The binder covered a patch of a heavy metal-associated protein from Bacteroidota, comprising the end of a helix, the following loop and neighbouring strands near the N-terminus. All structures and changes in binding described here came from computation, not experiment.

Target sequence: MEKKFRFKTTLKCSGCVSKVTPFLNSLRDVTEWSVDLQHPDKVLTVMLKTGDTHSVKKAFENAGYKVEEFR

Starting antibody Fv: VH: QVQLVQSGAEVKKPGASVKVSCKGSGYSIYYLFIHWVRQAPGQRLEWIGEILPKDGTTKYNQKFKGRVTLTVDISASTAYMELSSLRSEDTAVYYCARSIKNGGGRYFDIWGQGTLVTVSS VL: DVVMTQSPLSLPVTPGEPASISCRSSQSVESRDGRTRLNWYLQKPGQSPQLLIYGASNRASGVPDRFSGSGSGTDFTLKISRVEAEDVGVYYCMQAFQEPWTFGQGTKVEIK

Predicted complex (target, then binder):
Amino acid sequence: MEKKFRFKTTLKCSGCVSKVTPFLNSLRDVTEWSVDLQHPDKVLTVMLKTGDTHSVKKAFENAGYKVEEFR
Amino acid sequence: QVQLVQSGAEVKKPGASVKVSCKGSGYSIYYLFIHWVRQAPGQRLEWIGEILPKDGTTKYNQKFKGRVTLTVDISASTAYMELSSLRSEDTAVYYCARSIKNGGGRYFDIWGQGTLVTVSS
Amino acid sequence: DVVMTQSPLSLPVTPGEPASISCRSSQSVESRDGRTRLNWYLQKPGQSPQLLIYGASNRASGVPDRFSGSGSGTDFTLKISRVEAEDVGVYYCMQAFQEPWTFGQGTKVEIK
Repeated sequence: MEKKFRFKTTLKCSGCVSKVTPFLNSLRDVTEWSVDLQHPDKVLTVMLKTGDTHSVKKAFENAGYKVEEFR
Repeated sequence: QVQLVQSGAEVKKPGASVKVSCKGSGYSIYYLFIHWVRQAPGQRLEWIGEILPKDGTTKYNQKFKGRVTLTVDISASTAYMELSSLRSEDTAVYYCARSIKNGGGRYFDIWGQGTLVTVSS
Repeated sequence: DVVMTQSPLSLPVTPGEPASISCRSSQSVESRDGRTRLNWYLQKPGQSPQLLIYGASNRASGVPDRFSGSGSGTDFTLKISRVEAEDVGVYYCMQAFQEPWTFGQGTKVEIK
């Protein structure tokens, strides 16, 4: 059963989003994602099949960015 | 320019196998799923399956009952679909397509030109 | 499997007039987040399919304003406000909610 997760990110612009895009798109646990660059925390919203937030963090690290889950 | 270029048309006899190639250019295929979809004459589009080049993992439409195998050669930037035990009803145009899942959607943004496979005795 | 049903299957149109295509799914294709996993493709004569609409109502890059999508749950509509000659071809809806991904039968739009 999919569940929504939200992350604060160190993204700054659409160019930064482009850098993380291939890594996020390669994650099978991720069914949908989006980034709200207008939010002060540059919020990533992700739908995860099994809640694999570790893979999301690793995808951001691979692109040179950080994320922190919040709720 | 981003494109997917497929191998040429094939004519096969029932019981044979066919292997269709799909070469990506203008982007790295490594991180994006490649899907295969076919269209028999007068029939709707039918999803066959998907492969993630990064790790070679696949998912298949169960309708094909293990007759389909998807593979990828990352160094050649090429995905392959092999369909075995061909029947006349497998006569169709076979497409590869890549999918996008950002922006809150999931859709095929780039399609190959299609490969006609004709199965006749 | 989610069954997608389009109507009409054939749609002859006069240039400059509106066109409307219906797509119905056998079950809801909305995620819990309220996002609709319903797409529209156009296959022009002799070409591969191309994306028109994703998420029921979002036009893909480069798609003219005369194309619009609407609907939710199980009932969806593609409208062309004023049909042009270049709009001829077969229109398909597709659901990306549940594997296997499934398409409608197609609606052939042609100039009468």

The prefixes H: and L: mark the binder's heavy and light chains, each numbered sequentially; unprefixed residues belong to the target. Each variant was built on and compared with the template, the best design up to that point.

## Variant 1

Combining H:p.Leu32Ile with H:p.Thr57Asp reduced predicted binding. In the template, H:Leu32 rested against Asn25, and H:Thr57 hydrogen-bonded to Arg28 through both backbone and side chain. The variant could not be placed reliably, so neither substitution could be singled out.

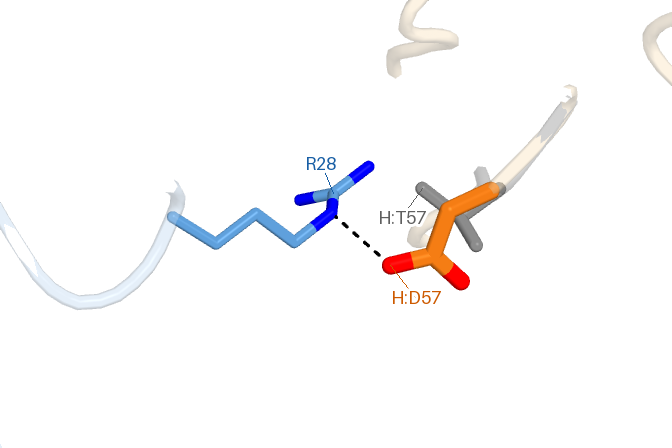
H:p.Thr57Asp beside Arg28, with the old side chain gray, the new one orange and target residues blue. These views use one predicted model apiece and draw its polar contacts as dashes; only those that persist from model to model count as bonds in the text.

## Variant 2

L:p.Arg32Ser was predicted to be tolerated. Arginine had lain against Met1, whereas the shorter serine only grazed Met1 and Glu2, suggesting that this packing contributed little. The template was kept.

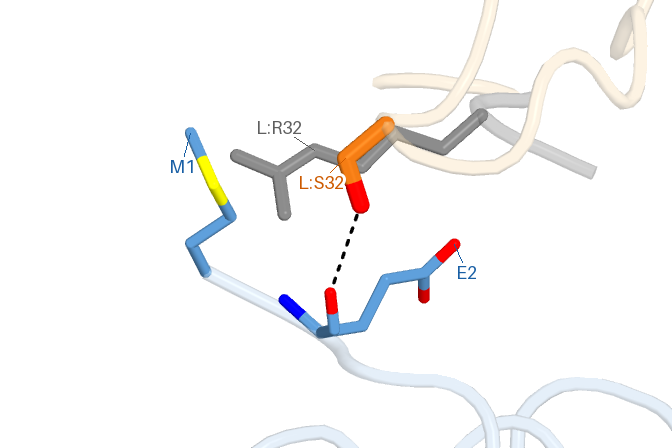
L:p.Arg32Ser beside Met1 and Glu2.

## Variant 3

With L:p.Arg37Tyr, predicted binding was essentially unchanged. Tyrosine gave up arginine's salt bridges to Glu2 and Glu32, but still lay against Glu32 and hydrogen-bonded to it. H:Arg106 may have compensated by gaining a salt bridge to Glu2 and a hydrogen bond to Thr31. The substitution was not retained.

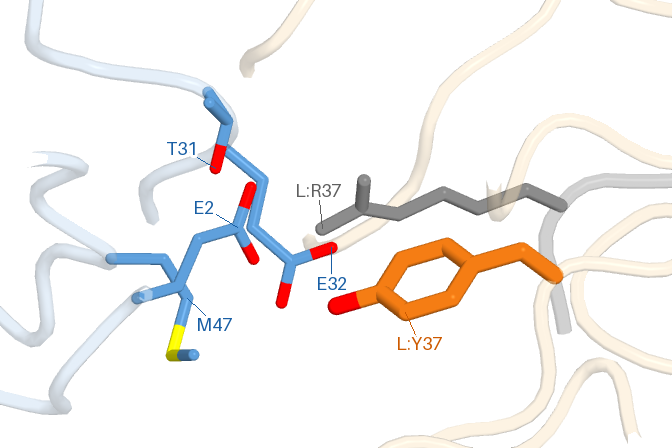
L:p.Arg37Tyr with Glu2, Thr31, Glu32 and Met47.

## Variant 4

The modelled interface deteriorated sharply with H:p.Lys54His. Lysine had donated a hydrogen bond to Ser26 at the helix end. The shorter, stiffer histidine may have been unable to reach it, although no dependable model showed this.

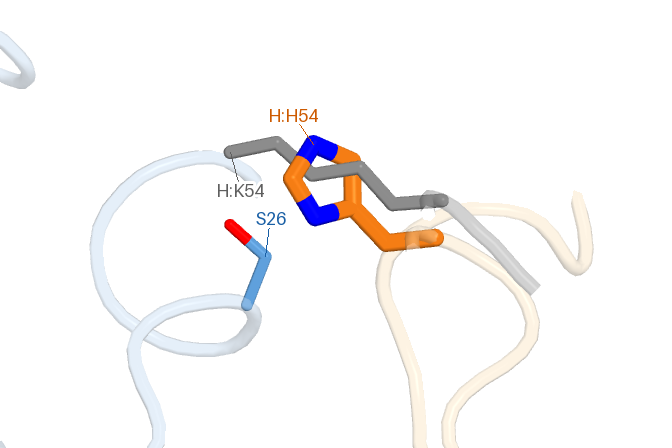
H:p.Lys54His beside Ser26.

## Variant 5

H:p.Thr57Leu left predicted binding about the same. Lacking a hydroxyl, leucine lost the side-chain hydrogen bond to Arg28 but preserved the backbone one. Meanwhile H:Asp55 formed a salt bridge with Arg28, and the like charge of H:Lys59 no longer lay near that arginine, possibly offsetting the loss. Threonine stayed in the template.

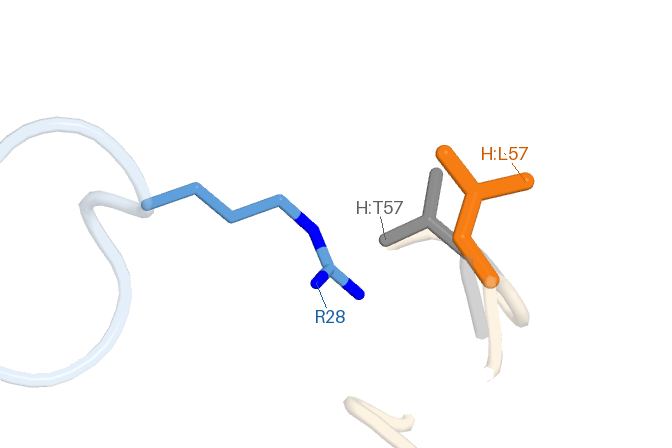
H:p.Thr57Leu beside Arg28.

## Variant 6

The pair H:p.Tyr31Pro and H:p.Lys101Asn underperformed in silico. H:Tyr31 had covered Pro22, Phe23 and Ser26, while H:Lys101 hydrogen-bonded to the backbone of Asn25, Leu27 and Val30. Lysine's ammonium group suits the carbonyls exposed where a helix ends. Either loss could have mattered, but the variant's binding mode was uncertain.

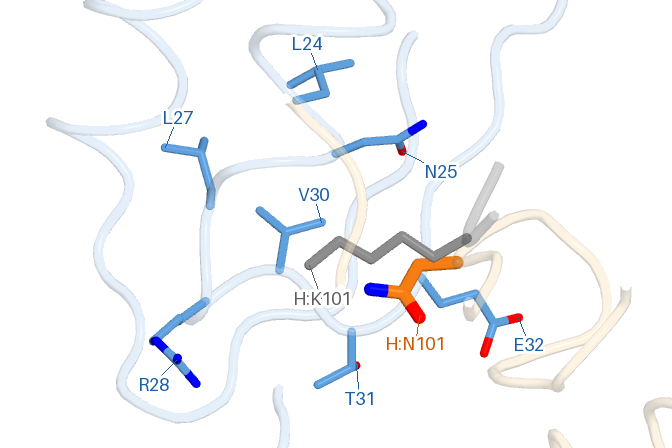
H:p.Lys101Asn with the target segment around Asn25, Leu27 and Val30.

## Variant 7

Predicted binding improved with L:p.Asp33Tyr. Aspartate had contacted Lys4 and Met47; tyrosine kept both and reached Lys3 too. An aromatic ring probably matched methionine and the aliphatic stems of the lysines better than a small carboxylate did. Although L:Arg37 lost its packing against Glu32, this variant became the template.

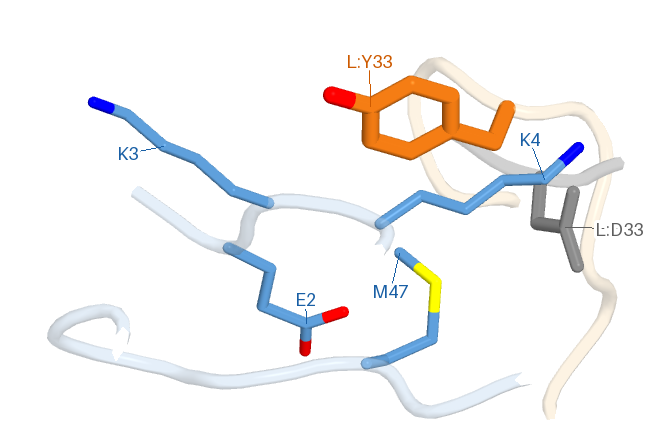
L:p.Asp33Tyr with Glu2, Lys3, Lys4 and Met47.

## Variant 8

L:p.Ser31Asn was predicted to be strongly advantageous. Serine had made no consistent target contact, whereas the longer asparagine settled against Glu2. Elsewhere, H:Phe33 gained packing with Ser26 and L:Arg35 with Met47, while H:Lys101 lost its bond to the Asn25 backbone. The benefit may therefore have included a broader adjustment of fit. The substitution was carried forward.

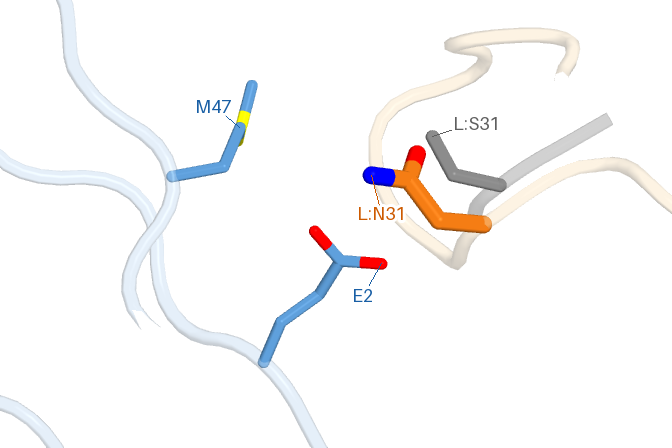
L:p.Ser31Asn beside Glu2 and Met47.

## Variant 9

Together, H:p.Lys59Gln and L:p.Arg37Asn greatly reduced predicted binding. Glutamine removed a positive charge near Arg28 and Lys49, in principle a relief. However, asparagine forfeited the salt bridges to Glu2 and Glu32 and scarcely reached the latter. That loss plausibly dominated, since the replacement contacts of Variant 3 did not appear, but neither substitution was tested alone.

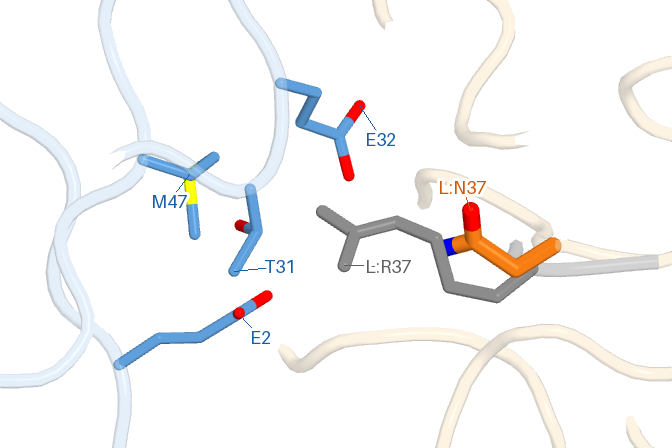
L:p.Arg37Asn with Glu2, Thr31, Glu32 and Met47.

## Variant 10

H:p.Tyr31Ile was predicted to be severely damaging. Where tyrosine had spanned Pro22, Phe23 and Ser26, isoleucine met only Pro22, and new packing between H:Lys54 and Ser26 did not make up the difference. This helix face apparently needed the breadth of a ring, beyond mere hydrophobicity.

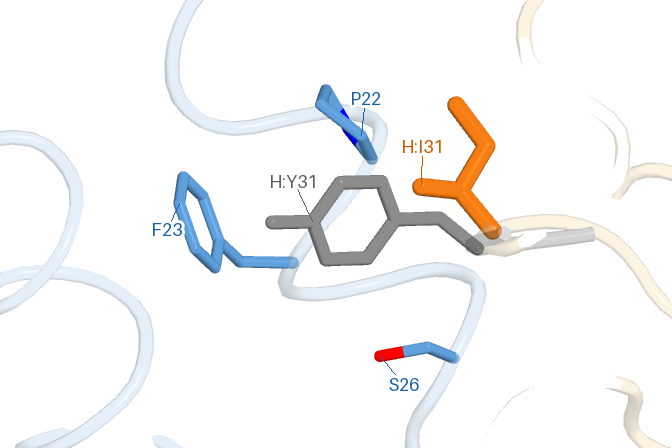
H:p.Tyr31Ile with Pro22, Phe23 and Ser26.

## Variant 11

With L:p.Asn31Val and L:p.Glu99Asp, the modelled interface deteriorated markedly. Valine only brushed Glu2 and Met47, and L:Tyr33 lost a hydrogen bond to the Lys4 backbone. Shortening L:Glu99 removed a marginal contact with Lys49. The branched, nonpolar valine seemed the likelier cause, though the pairing left this unproven.

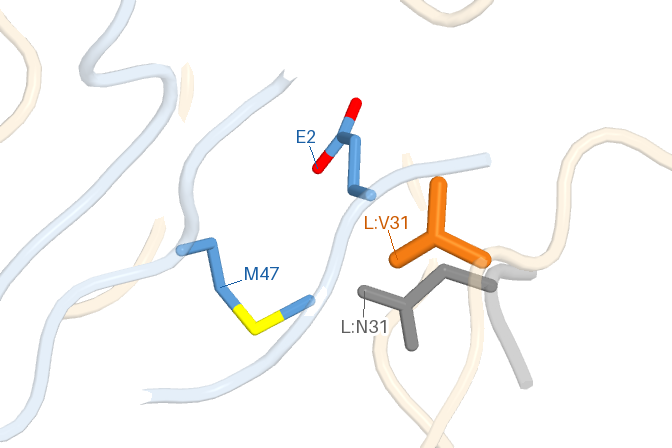
L:p.Asn31Val beside Glu2 and Met47.

## Variant 12

The variant carrying H:p.Leu52Val and H:p.Thr57Ser underperformed badly in silico. Serine preserved both hydrogen bonds to Arg28, but valine hardly touched Ser26, against which leucine had packed. H:Leu32 also lost its packing with Asn25, and L:Arg35 with Met47. The contacts pointed tentatively to insufficient reach at H:52.

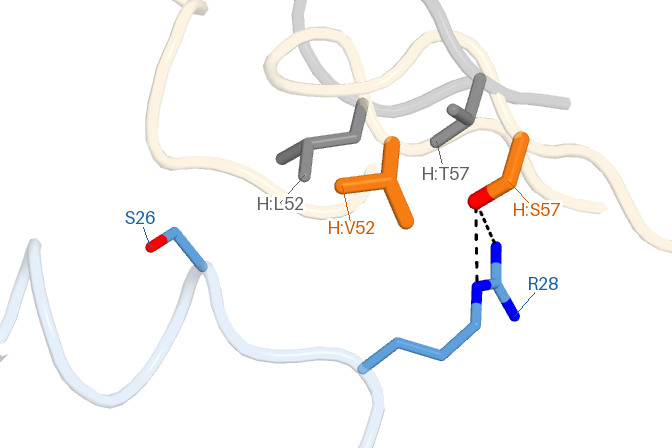
H:p.Leu52Val and H:p.Thr57Ser with Ser26 and Arg28.

## Variant 13

Introducing H:p.Thr57Asp with H:p.Asn102Tyr reduced predicted binding substantially. Aspartate kept the backbone bond to Arg28 and added packing and a salt bridge. Tyrosine remained against Trp33 but lost asparagine's hydrogen bond to Asn25. These contacts did not readily explain so large a decline, and an added salt bridge evidently guaranteed nothing.

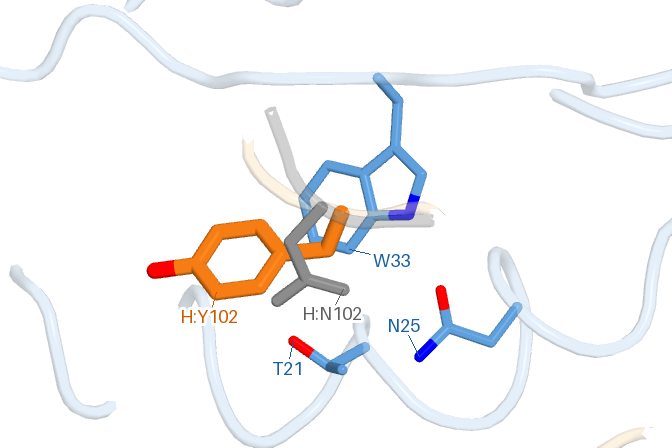
H:p.Asn102Tyr with Thr21, Asn25 and Trp33.

## Variant 14

H:p.Leu52Asp was predicted to be highly damaging, and no reliable complex emerged. Leucine had rested against Ser26. Aspartate would shorten that reach, as valine had, and might also have incurred the cost of burying a charge.

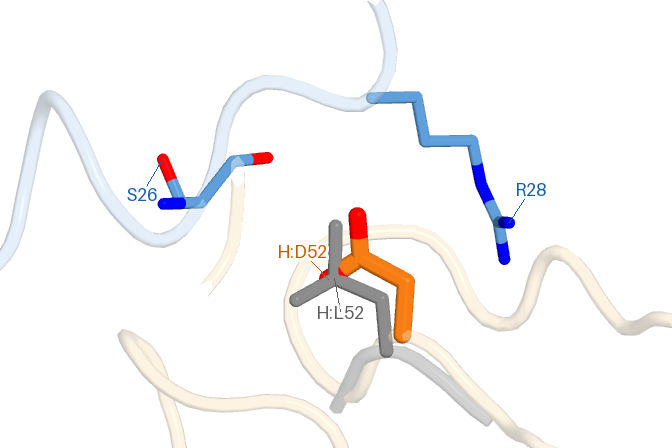
H:p.Leu52Asp overlaid on the template's pose, with Ser26 and Arg28.

## Variant 15

The combination of H:p.Phe33Ile and H:p.Ile100Asn outperformed the template in silico. At H:33, packing against Ser26 and Arg28 gave way to a glancing contact with Asn25. At H:100, an isoleucine that hardly met Asn25 became an amide hydrogen-bonded to it. H:Lys101 regained its bond to the Asn25 backbone, while H:Leu32 and H:Asn102 lost contacts with that residue. Better polar pairing may have outweighed the lost packing, but the credit could not be divided. Both substitutions entered the template.

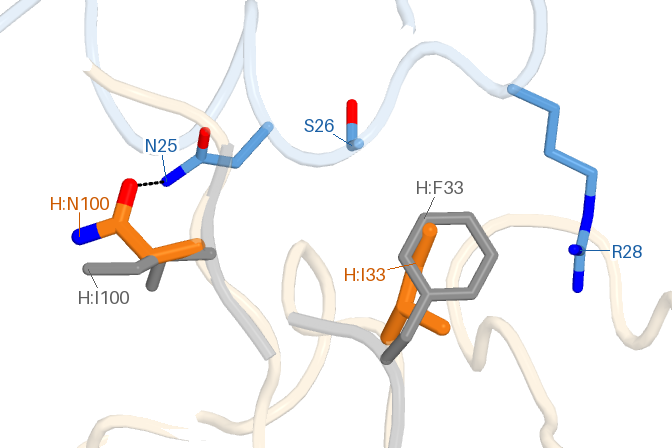
H:p.Phe33Ile and H:p.Ile100Asn with Asn25, Ser26 and Arg28.

## Variant 16

After H:p.Asn100Asp, predicted binding was much reduced. Aspartate still hydrogen-bonded to Asn25, and H:Thr57 gained packing with Arg28, but L:Asn31 lost a hydrogen bond to Glu2 and L:Arg35 its packing with Met47. Although similar in shape to asparagine, aspartate is costlier to desolvate and its carboxylate cannot donate hydrogen bonds, which may have unsettled the fit.

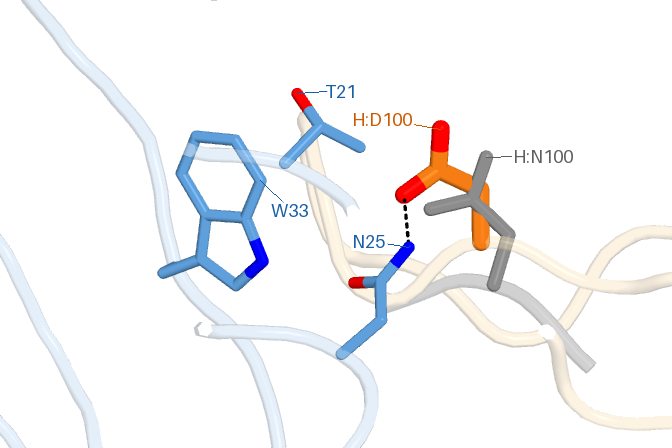
H:p.Asn100Asp with Thr21, Asn25 and Trp33.

## Variant 17

H:p.Lys59Asn with H:p.Gly104Leu made the modelled interface deteriorate severely. Lysine had lain near the like charges of Arg28 and Lys49, and glycine had skimmed Thr31 and Glu32. Leucine might have crowded that strand or distorted its own loop, but without a trustworthy pose the cause remained open.

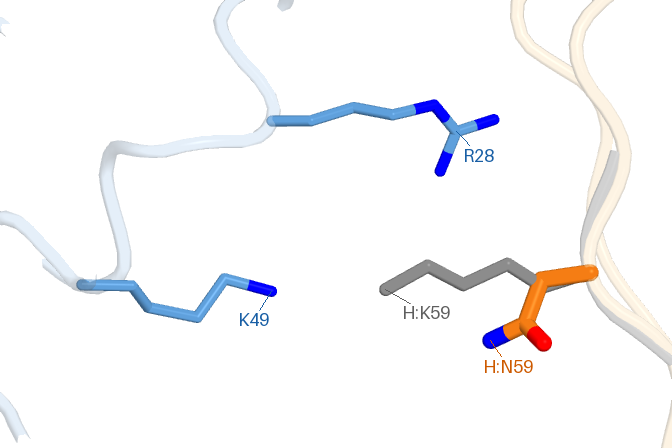
H:p.Lys59Asn overlaid on the template's pose, with Arg28 and Lys49.

## The resulting design

Variant 15 was the best overall, far outperforming the start in silico with a confidently modelled interface. It carried L:p.Asp33Tyr, L:p.Ser31Asn, H:p.Phe33Ile and H:p.Ile100Asn.

Final sequence: VH: QVQLVQSGAEVKKPGASVKVSCKGSGYSIYYLIIHWVRQAPGQRLEWIGEILPKDGTTKYNQKFKGRVTLTVDISASTAYMELSSLRSEDTAVYYCARSNKNGGGRYFDIWGQGTLVTVSS VL: DVVMTQSPLSLPVTPGEPASISCRSSQSVENRYGRTRLNWYLQKPGQSPQLLIYGASNRASGVPDRFSGSGSGTDFTLKISRVEAEDVGVYYCMQAFQEPWTFGQGTKVEIK

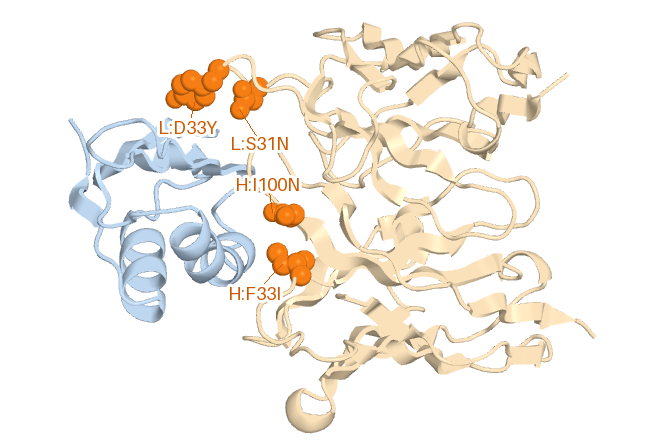
The final complex, with the target pale blue, the binder pale orange and side chains differing from the start as orange spheres.

Along the target's helix, the predictions favored a broad aromatic ring at H:31, leucine at H:52 and lysine at H:54, all meeting Ser26. Around Asn25, they favored a neutral amide at H:100, introduced alongside isoleucine at H:33. H:Lys101 bonded to the target backbone, H:Gly103 paired with the Trp33 backbone, and H:Glu50 and H:Thr57 held Arg28.

Near the N-terminus and strands, the models preferred asparagine at L:31 against Glu2 and tyrosine at L:33 across Lys3, Lys4 and Met47. L:Arg35 and L:Arg37 complemented the acidic Glu32, with the latter also reaching Glu2. Serine at L:32, tyrosine at L:37 and leucine at H:57 were each tolerated in the starting design.

The predictions argued against aspartate at H:52 or H:100, isoleucine at H:31 and histidine at H:54. Paired substitutions also cast doubt on aspartate at H:57, valine at L:31, a short side chain at L:37 and added bulk at H:102 or H:104.